A nanobody against the energy transducer TonB from an unclassified Hymenobacter

Target sequence: MVKPDEPARPVGGTEAFFAWIQENQKYPALARQRKVEGRVMMEFIVEKDGSLVEPKVIKRLGSGLDEEALRLIKAAPKWTPARYKGQPMKQKMVLPVVFQL

Starting nanobody, numbered sequentially along the chain: QVQLQESGGGLVQAGGSLRLSCAASGTIYLPIGMGWYRQAPGKERELVAGINLGGIKKYADSVKGRFTISRDNAKNTVYLQMNSLKPEDTAVYYCAVEELLRPDSPDTYDYWGQGTQVTVSS

The two are predicted to dock like this:
Amino acid sequence: MVKPDEPARPVGGTEAFFAWIQENQKYPALARQRKVEGRVMMEFIVEKDGSLVEPKVIKRLGSGLDEEALRLIKAAPKWTPARYKGQPMKQKMVLPVVFQL
Amino acid sequence: QVQLQESGGGLVQAGGSLRLSCAASGTIYLPIGMGWYRQAPGKERELVAGINLGGIKKYADSVKGRFTISRDNAKNTVYLQMNSLKPEDTAVYYCAVEELLRPDSPDTYDYWGQGTQVTVSS
């Protein structure tokens, strides 16, 4: 199992990615009604071409927020892929998708 | 590993201003949250202000409009500008940083500063 020497990262940095998540999230009505806030922990693979694939919820929040987190990862722009000795490689990534009212 | 260094506390007259700073040093992968908490004698520690990596801010109702949180991601530093200070703002203020420890795990760790005293005289 080879570890990358350059990790996968969002184009524009993690700051830009978190901003994109905030700008594009659609707060589920049930979660808003119940005032549910927090983080859905998402796992996904950044492919050699930078696409985000195989998204999975690994820590749930409920009330439709897990499904919204999945949608956001599936809609997200490509990342810069990880590299090992100059060659792109896929990398598993875990990040929070934050929901705040 | 990660050490938090706070500065900017002290004694100030009501109506005055203070600026708190907290720098995180050491190896840090991803500081997904930074913030300030406070604890007055006999009271529970409460969140004052928090800021995430995307710049989304949260404030306690008691400080909205008077306090401003900001962060410098390049320096792993969080700031709290405190204006129009009141005697009820008197407390020990704690910096907190939440780090996502590794790219491929949900594991996080919370770092806390030692606290800095803020005293607002009437």

All structures and effects described here were computed, and none has been confirmed by experiment.

Trial 1. N52L/G55V was predicted to stabilize the complex relative to the starting design, and became the reference. In CDR2, Gly55 had made no steady contact, whereas Val55 packed on Phe18 and Ala19 of the target's helix. Leu52, like the asparagine before it, only grazed the target. The binder's Leu53 also gained target Pro96 and Val98, and its Ile56 gained Val98. Covering more nonpolar surface probably helped, though neither change was tested alone.

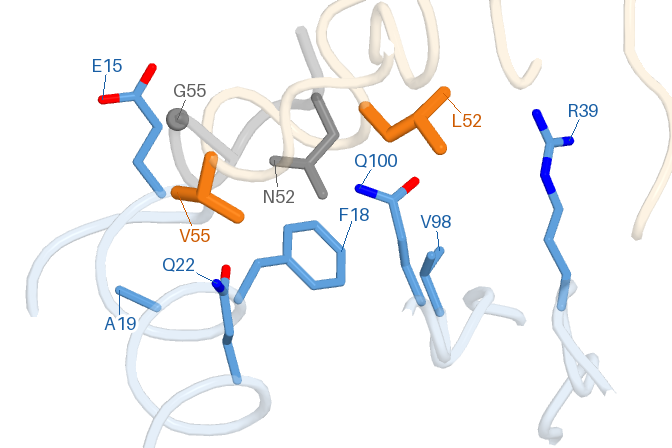
G55V and N52L, with old side chains in gray, new ones in orange and target residues, including Phe18, Ala19 and Val98, in blue. Throughout, dashed lines are the polar contacts of just the one model drawn; the description keeps to bonds found in a majority of the models.

Trial 2. L53W scored far below the reference. The tryptophan kept the leucine's contacts with target Phe18, Pro96 and Val98 and added Thr14, but the binder shifted. CDR1 moved against target Pro7 and Arg9, while CDR2 lost contacts with Val98 and Gln100, including the backbone hydrogen bond from binder Lys57. The indole was probably too bulky for this site between helix and strand.

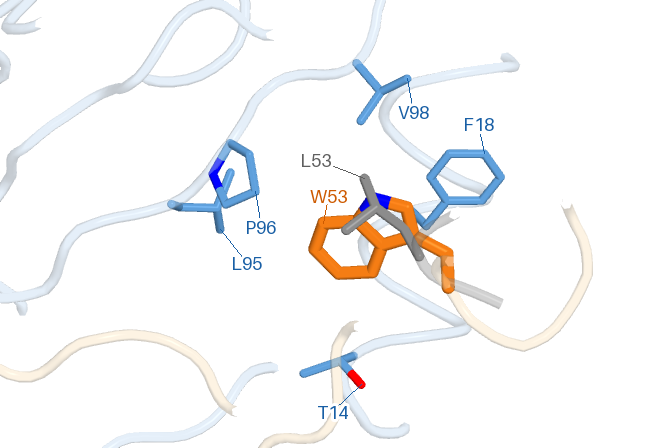
L53W beside target Thr14, Phe18, Pro96 and Val98.

Trial 3. G54F/D110V scored above the reference and replaced it. Gly54 in CDR2 had only brushed target Glu15, but Phe54 lay against Thr14, Glu15 and Phe18, while binder Leu30 lost its contact with Thr14. Position 110 in CDR3 made no steady contact as either residue. A ring covering the helix is the more apparent explanation, but an indirect contribution from Val110 cannot be excluded.

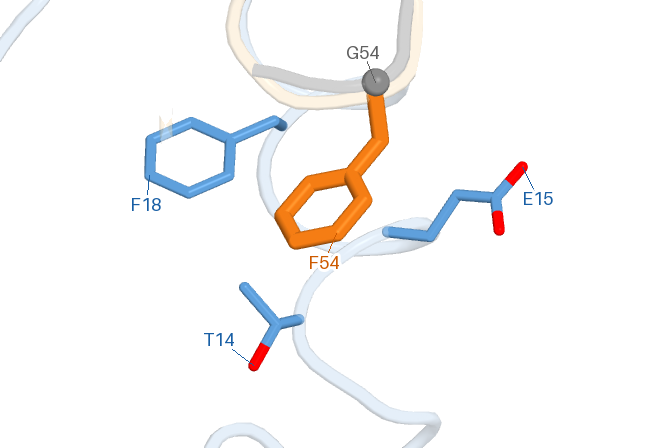
G54F with target Thr14, Glu15 and Phe18.

Trial 4. L53V/V55G was predicted to destabilize the complex severely. The binder changed pose, and Val53 met target Thr14 and Glu15 in place of Phe18, Pro96 and Val98. Gly55 gave up the valine's packing on target Phe18 and Ala19, and binder Phe54 slid off Thr14 and Glu15. Shrinking both side chains together may have left too little to seat CDR2.

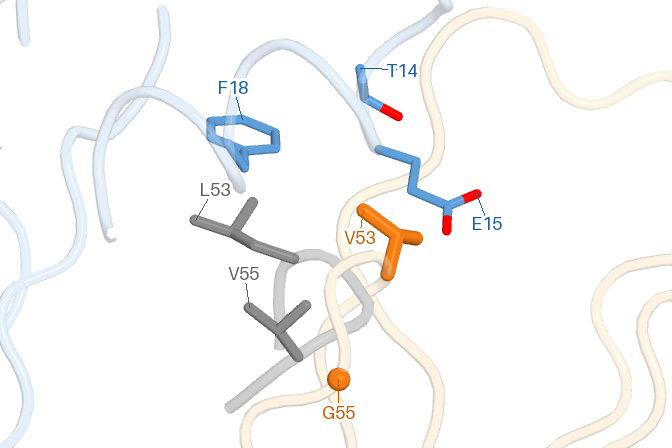
L53V and V55G, with the old binder laid onto the new pose, near target Thr14, Glu15 and Phe18.

Trial 5. With Y29H, the design fell below the reference. Tyr29 in CDR1 had only skimmed target Met93, and the smaller, more polar histidine made no steady contact. So marginal a contact does little to explain the decline.

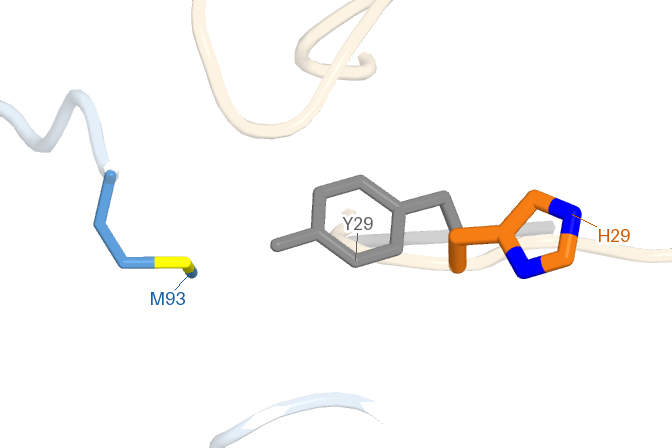
Y29H near target Met93.

Trial 6. D104F/P106V, both in CDR3, scored far below the reference. Asp104 had rested against target Lys92, whereas Phe104 merely grazed Val94. Pro106 had packed on target Ile58, Lys59 and Val94; the valine kept only Ile58 of these and added Met41. Binder Val55 also lost target Phe18. Removing a negative charge beside a lysine, or a proline that stiffened the loop, could account for the result.

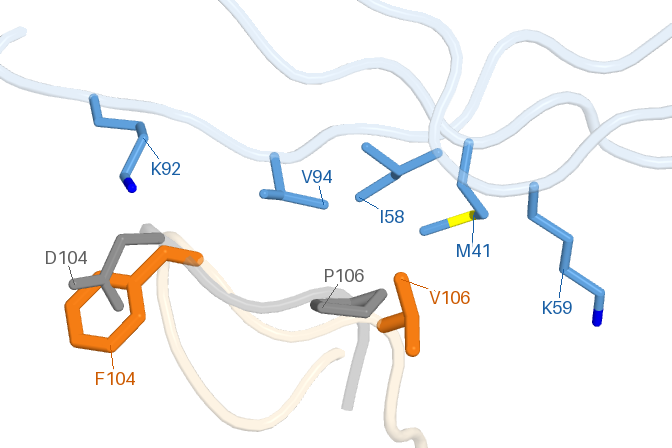
P106V and D104F among target Met41, Ile58, Lys59, Lys92 and Val94.

Trial 7. V55R/I56T was predicted to destabilize the complex. Arg55 kept target Ala19 and formed a hydrogen bond to Gln22 and a salt bridge with Glu23, but lost Phe18. Thr56 retained only target Gln100, where isoleucine had also covered Gln22 and Val98. The new polar interactions apparently did not repay the lost nonpolar packing.

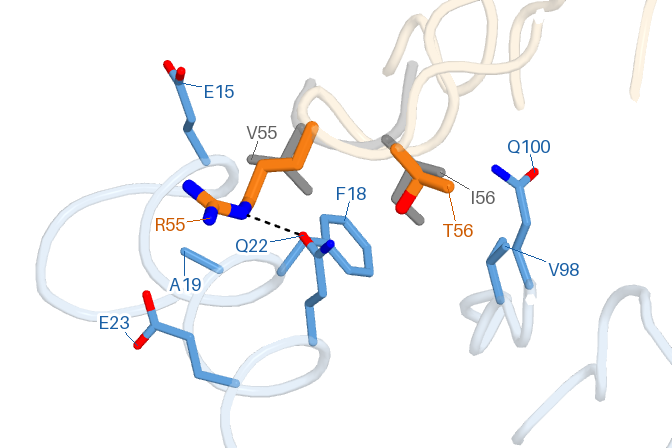
V55R and I56T with target Phe18, Ala19, Gln22, Glu23, Val98 and Gln100.

Trial 8. A large predicted destabilization followed I56N/P103W. Asn56 kept target Val98 but lost Gln22 and Gln100. In CDR3, Trp103 preserved the proline's packing on target Met93 and its backbone hydrogen bond with Val94, and added Gln91, while neighboring Asp104 came away from target Lys92. A polar residue again seemed a poor substitute for Ile56, although the tryptophan may have been responsible too.

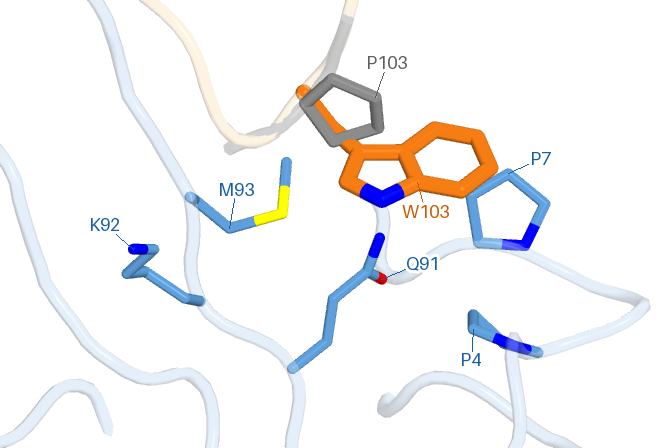
P103W beside target Gln91, Lys92 and Met93.

Trial 9. G33L was predicted to stabilize the complex and was carried forward as the new reference. Neither glycine nor leucine at this CDR1 position made steady contact with the target. Elsewhere, binder Leu30 gained target Phe18, and binder Pro106 lost Lys59. The benefit was presumably indirect, perhaps from the leucine supporting the loops in a better arrangement.

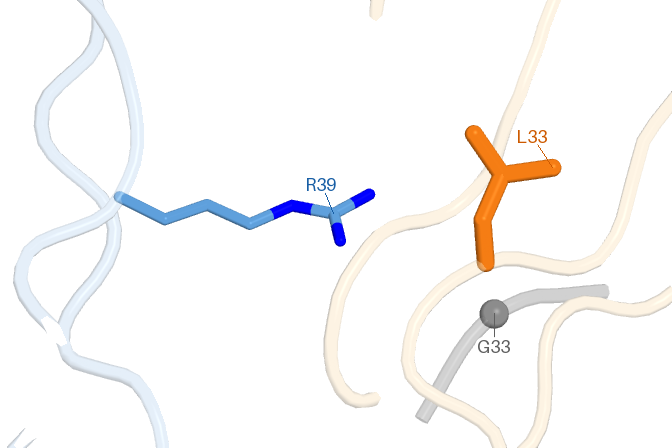
G33L with target Arg39.

Trial 10. L30Y scored far below the reference. Leu30 in CDR1 had packed on target Phe18, whereas the tyrosine lay against Met93 and Leu95 on the strand. Binder Phe54 lost Phe18 as well. The larger, more rigid side chain probably could not take the leucine's place in the cluster around that ring.

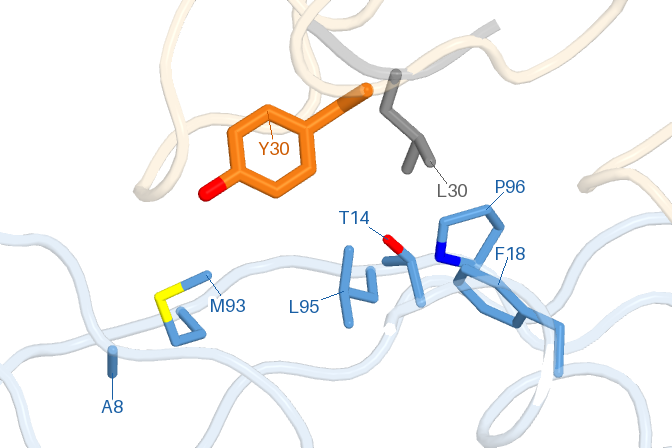
L30Y among target Phe18, Met93 and Leu95.

Trial 11. F54L/S105A scored about level with the reference, which was kept. Leu54 still covered target Thr14 and Glu15 but no longer reached Phe18, and binder Val55 picked up Glu15. Position 105 in CDR3 only brushed target Val94, whether serine or alanine. This suggested that position 54 needed some nonpolar bulk, but not necessarily a ring.

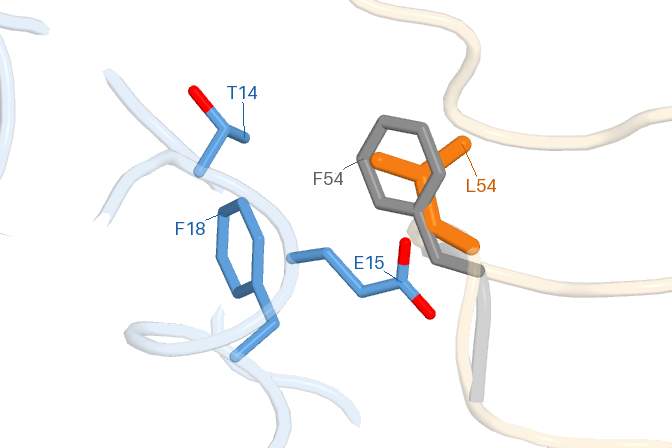
F54L with target Thr14, Glu15 and Phe18.

Trial 12. L30Y/L53I was predicted to destabilize the complex greatly. Tyr30 again left target Phe18, this time for Thr14 and Leu95. Ile53 kept target Phe18 and Val98 but exchanged Pro96 for Gln22, and binder Val55 lost Phe18. Since L30Y alone had caused a large drop, this trial said little about the isoleucine.

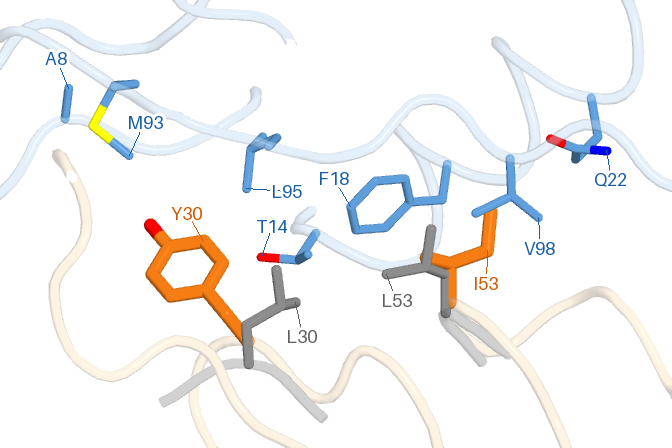
L53I and L30Y with target Thr14, Phe18, Gln22, Leu95 and Val98.

Trial 13. L30D/V55T left the design far below the reference. Asp30 formed a salt bridge with target Arg9 and a hydrogen bond to Thr14, but abandoned Phe18. Thr55 kept only target Ala19, and binder Phe54 also came off Phe18, while binder Lys58 lost Gln100. As in trial 7, new polar bonds seemed a poor trade for covering the target's aromatic ring.

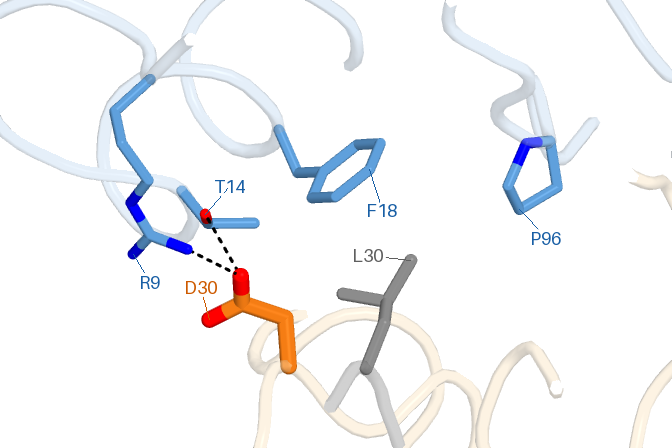
L30D beside target Arg9, Thr14 and Phe18.

Trial 14. Y29D/L53I scored below the reference. Asp29 lost the tyrosine's faint contact with target Met93. Ile53 again swapped target Pro96 for Gln22, and binder Ile32 lost Pro96 too. Uncovering that proline may have been costly, but replacing Tyr29 had been unfavorable by itself in trial 5, so either change could have been the cause.

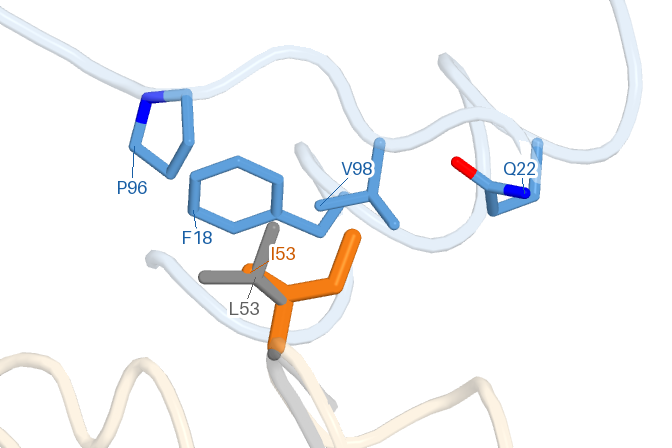
L53I with target Phe18, Gln22, Pro96 and Val98.

Trial 15. L53V/K58Q left predicted stability essentially unchanged, and the reference stayed. Val53 held target Phe18 and Val98 while losing Pro96. In CDR2, Gln58 kept the lysine's packing on target Gln100 and added a hydrogen bond, which may have offset that loss. Valine at 53 was thus tolerable here, hinting that removing Val55 mattered in trial 4, although the references also differed.

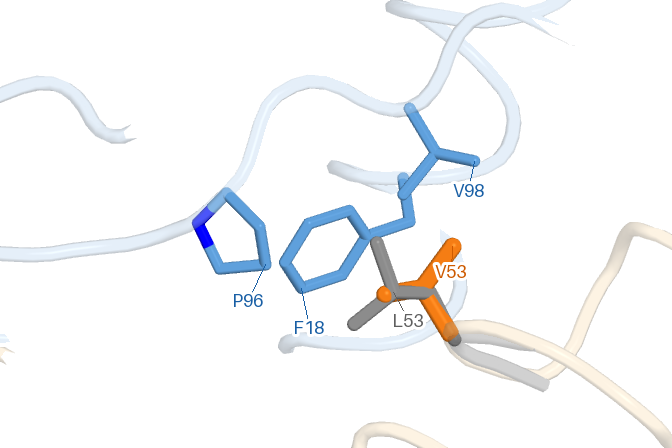
L53V near target Phe18, Pro96 and Val98.

Trial 16. For L30M/P106W, the predicted destabilization was large. Met30 kept target Phe18 and added Thr14 and Leu95. Trp106 kept target Val94 but traded Ile58 for Met41 and Pro96. The salt bridge between binder Glu98 and target Arg39 disappeared, and binder Phe54 lost Phe18. The tryptophan may have crowded CDR3 out of position, though its effect was not separated from the methionine's.

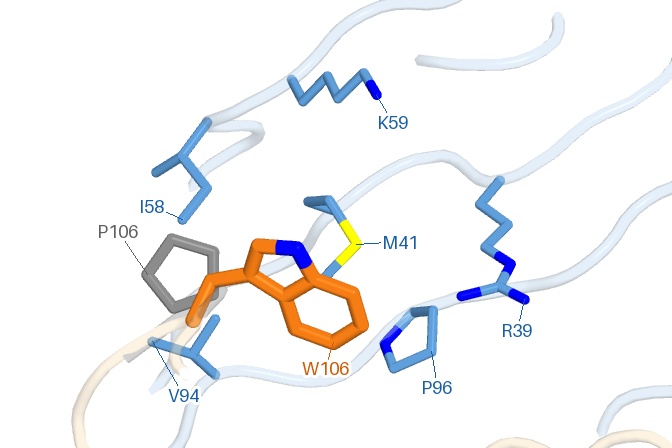
P106W among target Arg39, Met41, Ile58, Val94 and Pro96.

The best design came from trial 9. It carried G33L/N52L/G54F/G55V/D110V and scored far above the starting nanobody, with a confidently predicted interface.

Final sequence: QVQLQESGGGLVQAGGSLRLSCAASGTIYLPILMGWYRQAPGKERELVAGILLFVIKKYADSVKGRFTISRDNAKNTVYLQMNSLKPEDTAVYYCAVEELLRPDSPDTYVYWGQGTQVTVSS

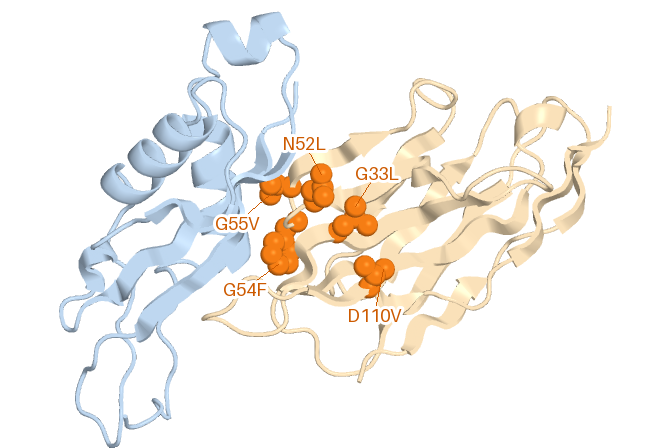
The whole final complex, with the target in pale blue, the binder in pale orange and side chains that differ from the start as orange spheres.

Against this target, the predictions favored nonpolar cover over Phe18 and the nearby Ala19, Pro96 and Val98. On the binder, that meant leucine at 30, a medium aliphatic residue at 53, phenylalanine or leucine at 54, valine at 55 and isoleucine at 56. Leu33 and Tyr29 were also preferred, despite little or no direct contact.

Around this core, the favored design kept binder Pro103 hydrogen bonded through its backbone to target Val94, Asp104 against Lys92, and Pro106 on Ile58 and Val94. Binder Ile32 packed on target Arg39 and Pro96, and binder Lys57 and Lys58 held Gln100. Salt bridges joined binder Glu98 to target Arg39, and framework Arg71 and Lys75 to target Glu15, though these residues were never varied.

The predictions disfavored tyrosine at binder position 30 and tryptophan at 53. On the weaker evidence of paired changes, they also argued against replacing either of the prolines at 103 and 106, and against polar side chains at 30, 55 or 56, even where those made new hydrogen bonds or salt bridges.